Scientist: The target is the HRDC domain of ribonuclease D from Desulfotalea psychrophila: DRKSIGVAQEIATWREQKARELNRPRGHVIKDDILLEIAAIRPTRPEELANTAISTKAAERYGNDICQATARALNKKEVD

The starting design is a 72-residue minibinder: MRKLTPAEEAELRKLINETTAKIENIDAYAEALGGTPEAMAEAMRQIEALVAEVASKLPPAMAEHFVRYIMN

Predicted starting complex, target first:
């Protein structure tokens, strides 16, 4: 759906920035399939990530960033 | 690279989860040491060795999918 696509785009943008900070492939931050699973639930709270395949450590490490990216996507207009 | 059967996919998913947990521990140690270039390089060597060891025990089709997923 359109909202989940926008959330996926925002999380992917964040993932690229984080991967560059770590000097690692983007999949070492969050794998594509897990990113899409997360975008589909559009998490507003980090505990909602437990319903996806993301590891506990990754959810603890990135959960706030993921939820902030979700919030950015949901606050944008459809075409921006 | 051939598509995996559902049974192969389930086994691969379990193996990926186990390997990912070990990779996360390796990364946590490197970060605890300050994330220096030397610590991160050693972490990457350990990750590469771990992935190679796991892949060596898999049928070729599963090994190819495993390495592509983990190292991408």
């Amino acid at each position: 759906d359109r909202k989940s696509i926008g959330v996926a785009q925002e999380i992917a943008t964040w993932r690229e920035q984080k991967a560059r900070e770590l000097n690692r492939p983007r999949g070492h931050v969050i794998k594509d399939d897990i990113l899409l699973e997360i975008a589909a639930i559009r998490p507003t709270r980090p505990e909602e990530l437990a319903n996806t395949a993301i590891s506990t450590k990754a959810a603890e490490r990135y959960g706030n960033d993921i939820c902030q990216a979700t919030a950015r996507a949901l606050n944008k207009k459809e075409v921006d | 690279m051939r598509k995996l059967t559902p049974a192969e996919e389930a086994e691969l998913r379990k193996l990926i989860n186990e390997t990912t947990a070990k990779i996360e521990n390796i990364d946590a140690y490197a970060e605890a040491l300050g994330g220096t270039p030397e610590a991160m390089a050693e972490a990457m060597r350990q990750i590469e060795a771990l992935v190679a060891e796991v892949a060596s025990k898999l049928p070729p089709a599963m090994a190819e999918h495993f390495v592509r997923y983990i190292m991408n």

What does the site offer?

Colleague: Mostly positive charge, from target Arg24, Arg26, Lys31, Lys57 and Arg61. Its Asn23, His28, Asp33 and Ser55 offer hydrogen bonds, and Pro25 a nonpolar surface. The starting binder has no reliable placement on the target. All structures and binding effects here are model predictions, untested by any assay.

Scientist: What do the binder replacements Asn25→Trp and Met40→Asn do?

Colleague: Predicted binding stays just as poor. An aromatic ring in helix 1 and an amide in helix 2 leave the binder unplaced.

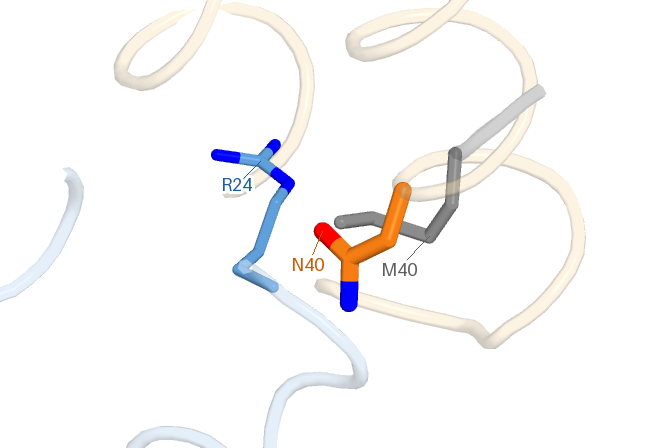
Met40→Asn with target Arg24; old side chains are gray, new ones orange and target residues blue. Throughout, dashed lines are the polar contacts of just the one model drawn; the text counts only contacts that most of the models share.

Scientist: And Asn25→Asp with Glu31→Asp?

Colleague: The variant is equally poor by the score. Acids in helix 1 might suit a basic site, but these yield no dependable interface.

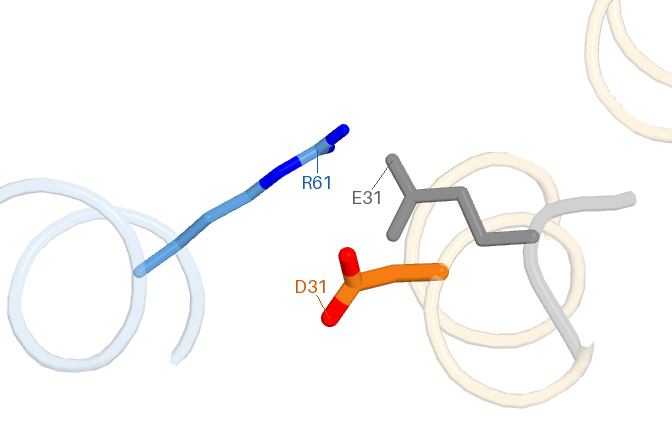
Glu31→Asp with target Arg61.

Scientist: What about Tyr29→Lys, Met40→Lys, His65→Arg and Ile70→Met?

Colleague: Predicted affinity is no better. All three helices gain positive charge, an unlikely match for this site, and docking remains uncertain.

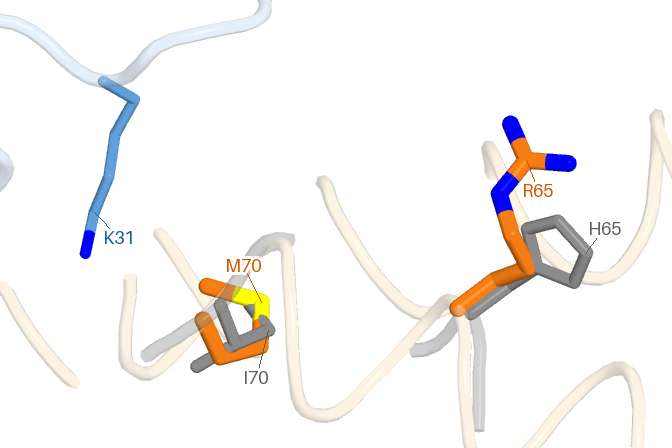
Ile70→Met and His65→Arg with target Lys31, the old binder overlaid on the new pose.

Scientist: Glu24→Tyr, Ile70→Trp and Asn72→Glu?

Colleague: They are computed to be neutral. Rings in helices 1 and 3 and an acidic last residue define no binding mode.

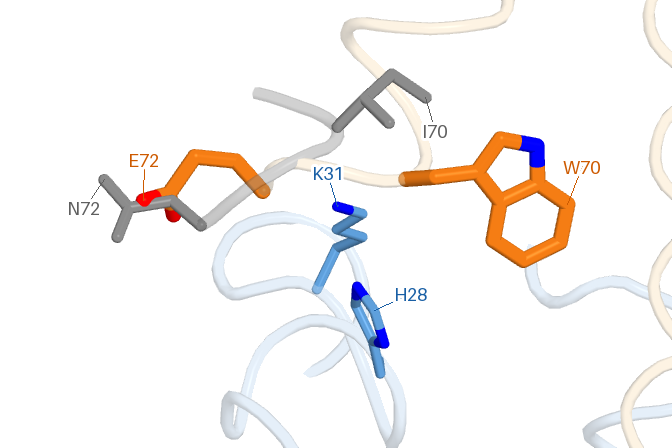
Asn72→Glu and Ile70→Trp with target His28 and Lys31.

Scientist: How do Asp27→Tyr, Ile47→Gln, Tyr69→Gln and Asn72→Tyr fare?

Colleague: As poorly as the start, by the score. Redistributing rings and amides produces no trustworthy contacts.

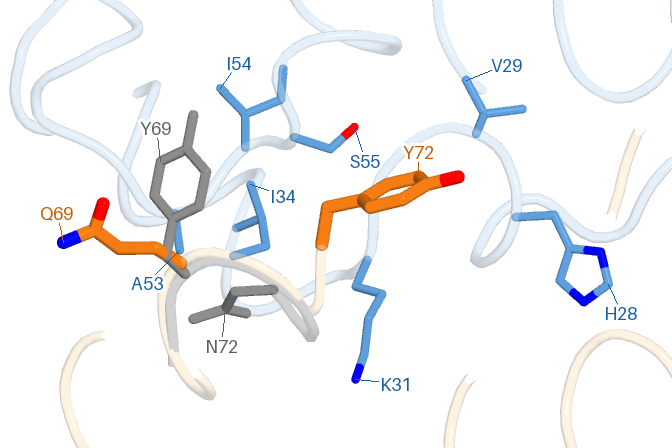
Asn72→Tyr and Tyr69→Gln with target His28, Lys31 and Ser55, the old binder overlaid on the new pose.

Scientist: And Glu24→Tyr, Asp27→Tyr, Met44→Tyr and Ile47→Gln?

Colleague: Predicted binding is unmoved. Extra aromatic surface fails to settle the binder, so the start remains the running best.

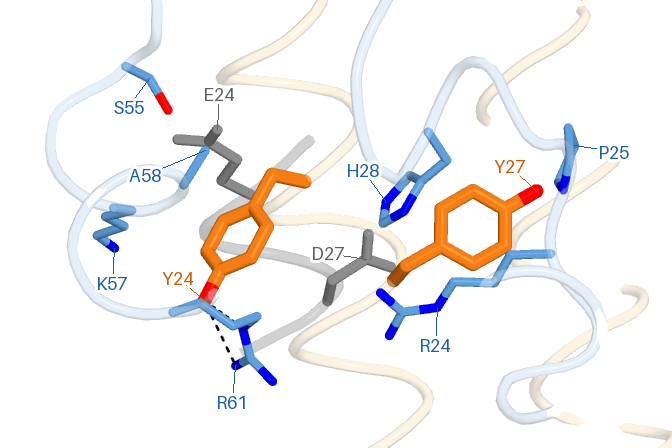
Glu24→Tyr and Asp27→Tyr with target Arg24, His28, Ser55 and Lys57.

Scientist: What about Asn25→Glu, Asp27→Trp and Ala28→Arg?

Colleague: This variant is slightly superior by the score and becomes the running best. Helix 1 gains larger side chains, but placement is still too uncertain for contacts to explain the gain.

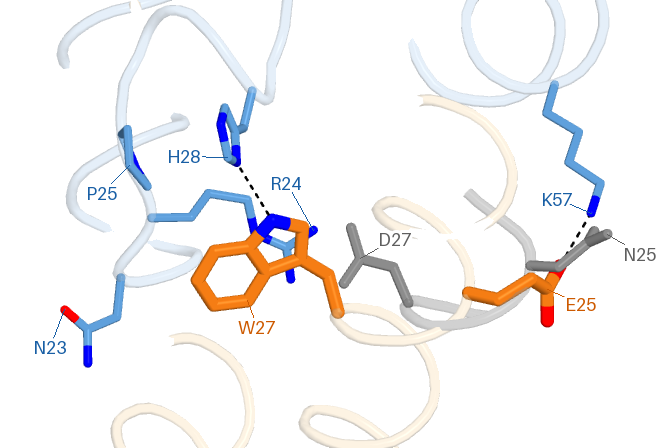
Asp27→Trp and Asn25→Glu with target Arg24, Pro25, His28 and Lys57.

Scientist: From there, Trp27→Asp, Met40→Gln and Ile70→Met?

Colleague: They are predicted to impair binding. Losing the tryptophan ring may be responsible, though neither design docks convincingly.

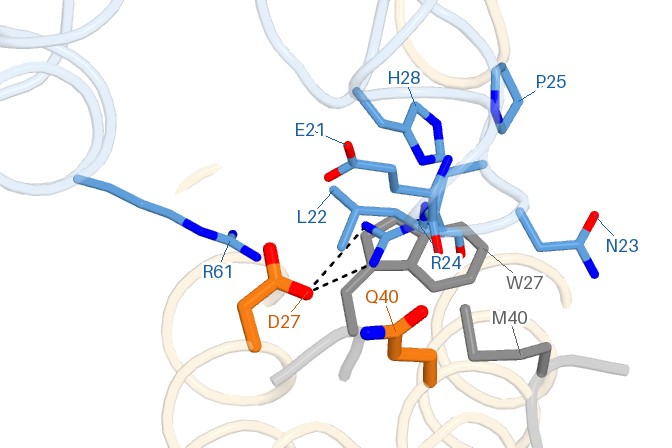
Trp27→Asp and Met40→Gln with target Asn23, Arg24 and His28.

Scientist: Glu25→Asp, Trp27→Tyr and Met40→Gln?

Colleague: Predicted affinity hardly changes, and the running best stands. Another aromatic may serve at binder position 27, but the interface remains unresolved.

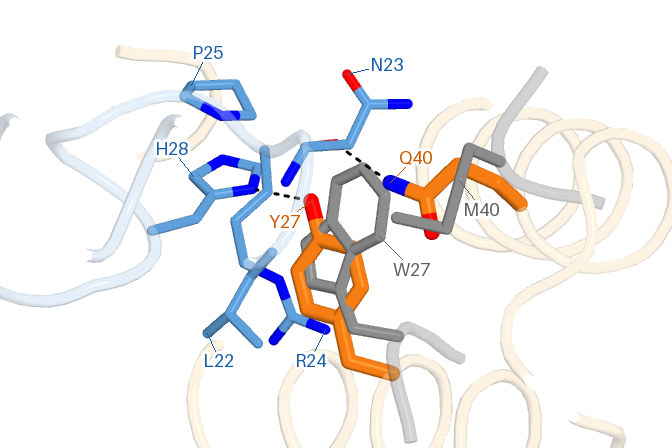
Trp27→Tyr and Met40→Gln with target Asn23, Arg24 and His28.

Scientist: What about Met40→Gln with Ile70→Gln?

Colleague: The pair is predicted to boost binding greatly and is carried forward. The binder now has a credible placement. In helix 2, Gln40 hydrogen-bonds to the backbone of target Leu22 and Asn23. In helix 3, the backbone of Gln70 hydrogen-bonds to target His28 and Lys31.

Amides plausibly suit this polar surface better than hydrophobic side chains do. Gln40 brings no gain in the earlier combinations, however, and neither replacement appears alone, so the credit belongs to the pair.

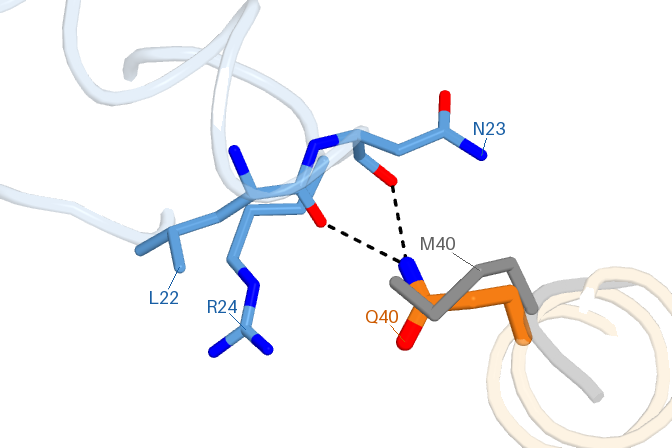
Met40→Gln with target Leu22, Asn23 and Arg24.

Scientist: Next, Lys22→Leu, Ala30→Glu and Ala41→Glu?

Colleague: They are computed to be roughly neutral and are not kept. Unlike alanine, Glu30 in helix 1 reaches target Arg24, forming a salt bridge, while binder positions 22 and 41 still lack stable contacts. Binder Gln40 and Gln70 exchange some backbone-mediated bonds for side-chain bonds to target Asn23 and Lys31, respectively.

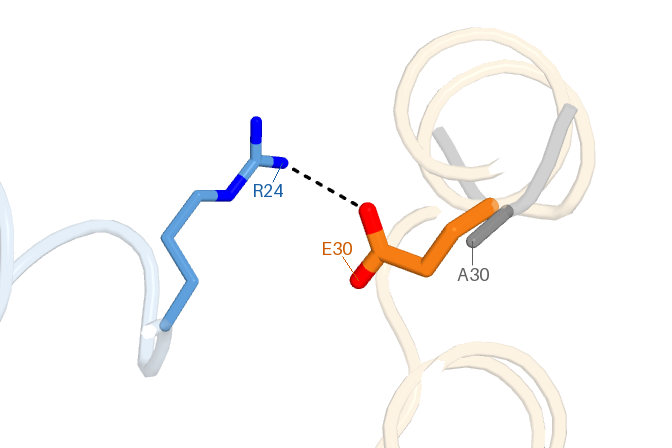
Ala30→Glu with target Arg24.

Scientist: And Ile16→Arg, Ala30→Glu, Lys57→Leu and Arg68→Asp?

Colleague: Predicted affinity increases, making this the running best. Glu30 again pairs with target Arg24, and the glutamines rearrange as before. Since the previous variant shares those changes, contacts do not explain the gain. Binder positions 16, 57 and 68 have no lasting target partner before or after, so any contribution is presumably indirect.

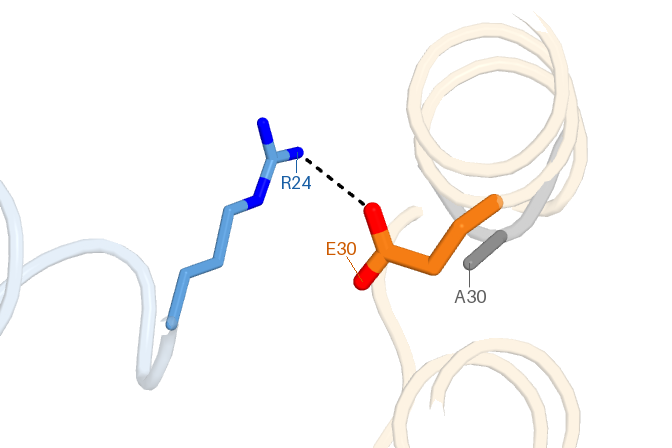
Ala30→Glu with target Arg24.

Scientist: What do Trp27→Tyr and Gln40→Lys do?

Colleague: The variant is about level by the score, so the running best stays. Like tryptophan, tyrosine rests against target Arg24 and hydrogen-bonds to His28, and it also packs against that histidine. A ring bearing a polar group seems to be the useful feature.

Lys40 gives up target Asn23 for a bond to the Leu22 backbone. Binder Ile23 loses its packing with target His28, and binder Gln70 its bond to target Lys31.

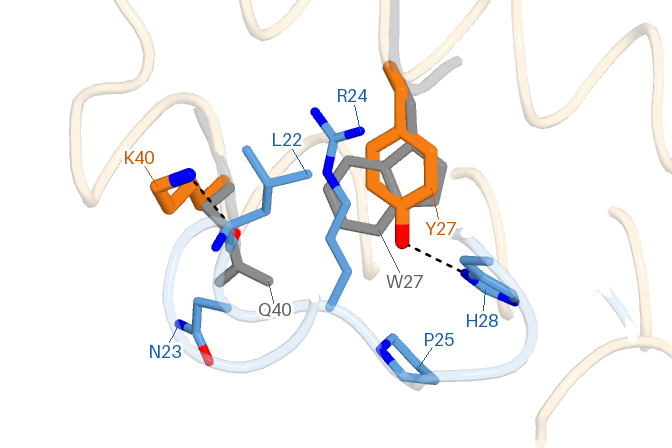
Trp27→Tyr and Gln40→Lys with target Leu22, Asn23, Arg24 and His28.

Scientist: Lys14→Glu, Glu53→Leu and Leu57→Glu?

Colleague: Predicted binding is essentially unchanged, and they are dropped. None of these positions engages the target consistently in either design. Binder Glu30 loses its salt bridge to target Arg24, again suggesting that this bridge contributes little.

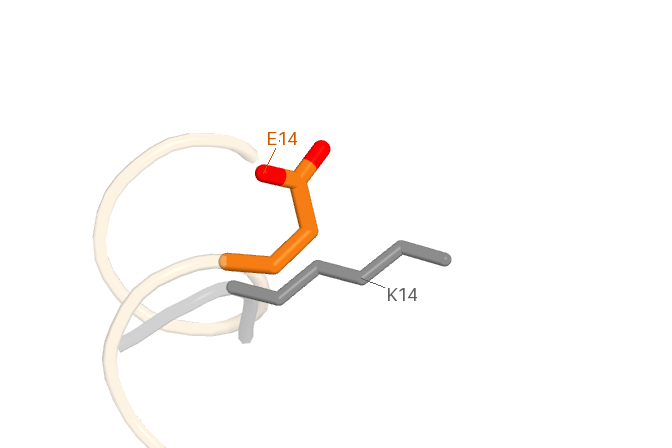
Lys14→Glu, with no target residue near enough to draw.

Scientist: How about Trp27→Asp with Glu31→Trp?

Colleague: Predicted affinity decreases sharply. In the running best, Trp27 lies against target Arg24 and bonds to His28, while binder Glu31 forms salt bridges with target Arg24 and Arg61. With both replaced, the binder has no reliable placement. Helix 1 still carries a ring and an acid here, so their exact positions appear to matter.

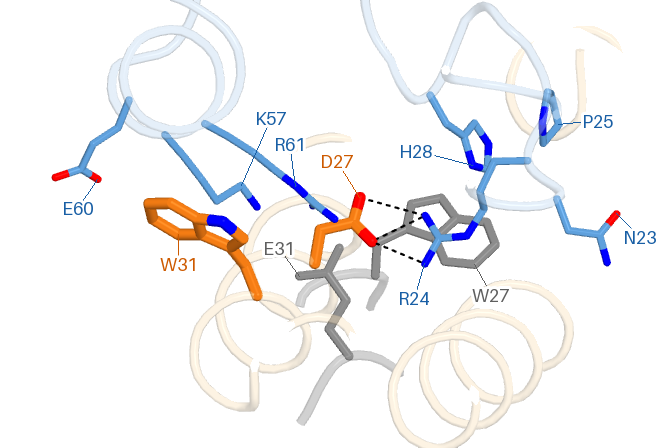
Trp27→Asp and Glu31→Trp with target Arg24, His28 and Arg61.

Scientist: And Thr20→Tyr, Trp27→Thr, Arg28→Trp and Asn72→Tyr?

Colleague: They are computed to be strongly unfavorable, and docking becomes uncertain. Beforehand, Thr20 only grazes target Lys31, Arg28 leans on target Lys57, and Asn72 shares a backbone hydrogen bond with target Gly27. Threonine is probably too small to stand in for Trp27, though the three new rings could also interfere.

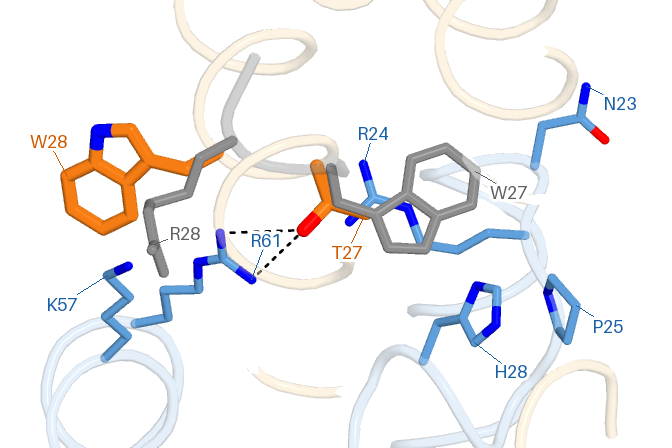
Trp27→Thr and Arg28→Trp with target Arg24, His28 and Lys57.

Scientist: What about Glu31→Trp with Gln40→His?

Colleague: That pair is predicted to diminish binding. Trp31 forfeits the salt bridges to target Arg24 and Arg61 and finds no stable partner. His40 keeps the packing and backbone bond with target Asn23 but loses the side-chain bond, and binder Met44 comes off target Pro25. Lost charge pairing is a likely cause, though it is not isolated.

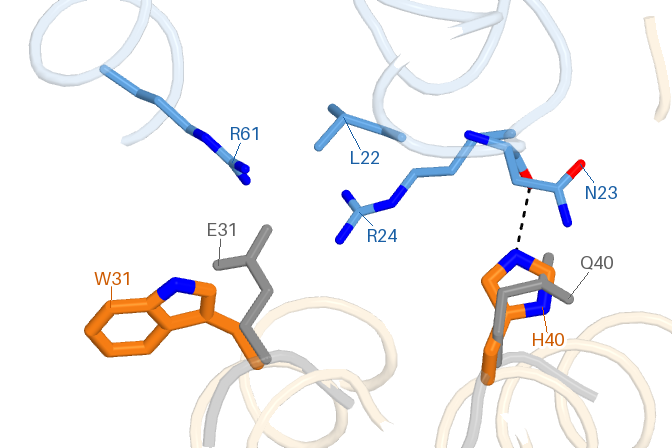
Gln40→His and Glu31→Trp with target Asn23, Arg24 and Arg61.

Scientist: Trp27→Asp, Gln40→Met, Asp68→Arg and Gln70→Ile?

Colleague: This variant is far inferior by the score. These returns to starting residues remove the ring against target Arg24 and His28 and the amides bonding to target Asn23 and Lys31. No dependable interface survives. Those losses probably matter more than binder Asp68, which has no regular contact.

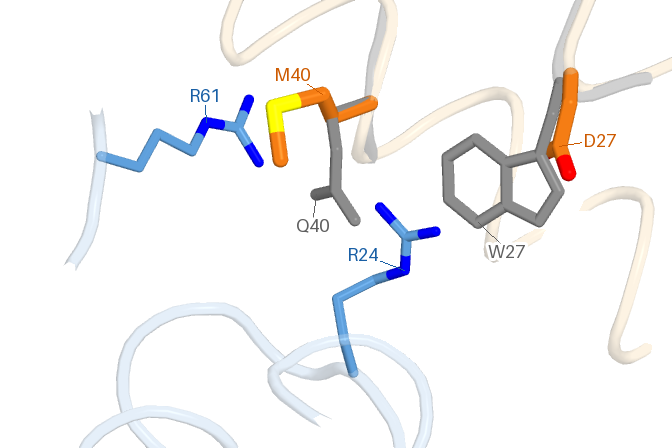
Gln40→Met and Trp27→Asp with target Arg24 and Arg61, the old binder overlaid on the new pose.

Scientist: And Glu24→Val, Trp27→Asn and Asn72→Glu?

Colleague: They are predicted to impair binding severely, leaving the placement unresolved. Valine cannot reproduce Glu24's hydrogen bond to target Ser55, and asparagine lacks Trp27's broad face. The bond from binder Asn72 to target Gly27 uses only backbone, so I suspect the helix 1 replacements more.

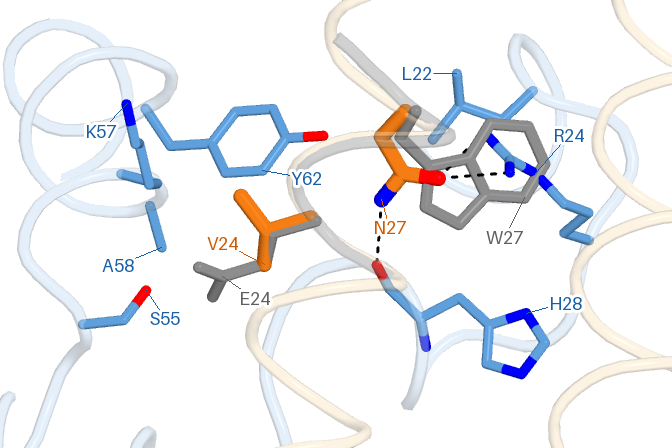
Trp27→Asn and Glu24→Val with target Arg24, His28 and Ser55, the old binder overlaid on the new pose.

Scientist: Which design is best overall?

Colleague: The one carrying Ile16→Arg, Asn25→Glu, Asp27→Trp, Ala28→Arg, Ala30→Glu, Met40→Gln, Lys57→Leu, Arg68→Asp and Ile70→Gln. It is far superior to the start by the score, with moderate confidence in its predicted interface.

Its sequence is: MRKLTPAEEAELRKLRNETTAKIEEIWRYEEALGGTPEAQAEAMRQIEALVAEVASLLPPAMAEHFVDYQMN

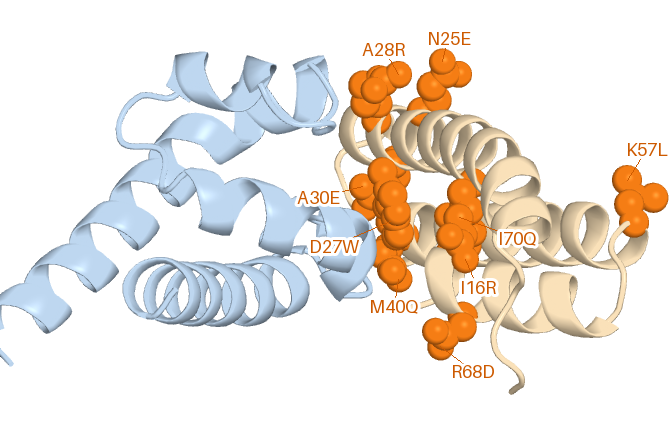
The final complex, with the target pale blue, the binder pale orange and side chains that differ from the start as orange spheres.

Scientist: So what does this target want from a binder?

Colleague: In helix 1, the predictions favor tryptophan or tyrosine at position 27 against target Arg24 and His28, and glutamate at 31 pairing with target Arg24 and Arg61. The salt bridge from binder Glu30 appears optional. They also favor glutamines at binder positions 40 and 70, bonding to target Asn23 and Lys31, although Lys40 is tolerated alongside Tyr27.

Other contacts support these, with their individual worth unknown. Binder Ile23 and Ile47 pack against target His28, and binder Met44 against target Pro25. Binder Glu24 meets target Ser55, binder Arg28 meets target Lys57, and binder Tyr69 engages target Lys31 and Asp33.

The predictions argue against small polar residues at binder position 27, tryptophan at 31, and restoring hydrophobic residues at both 40 and 70, though each lesson is inferred from replacements made in combination.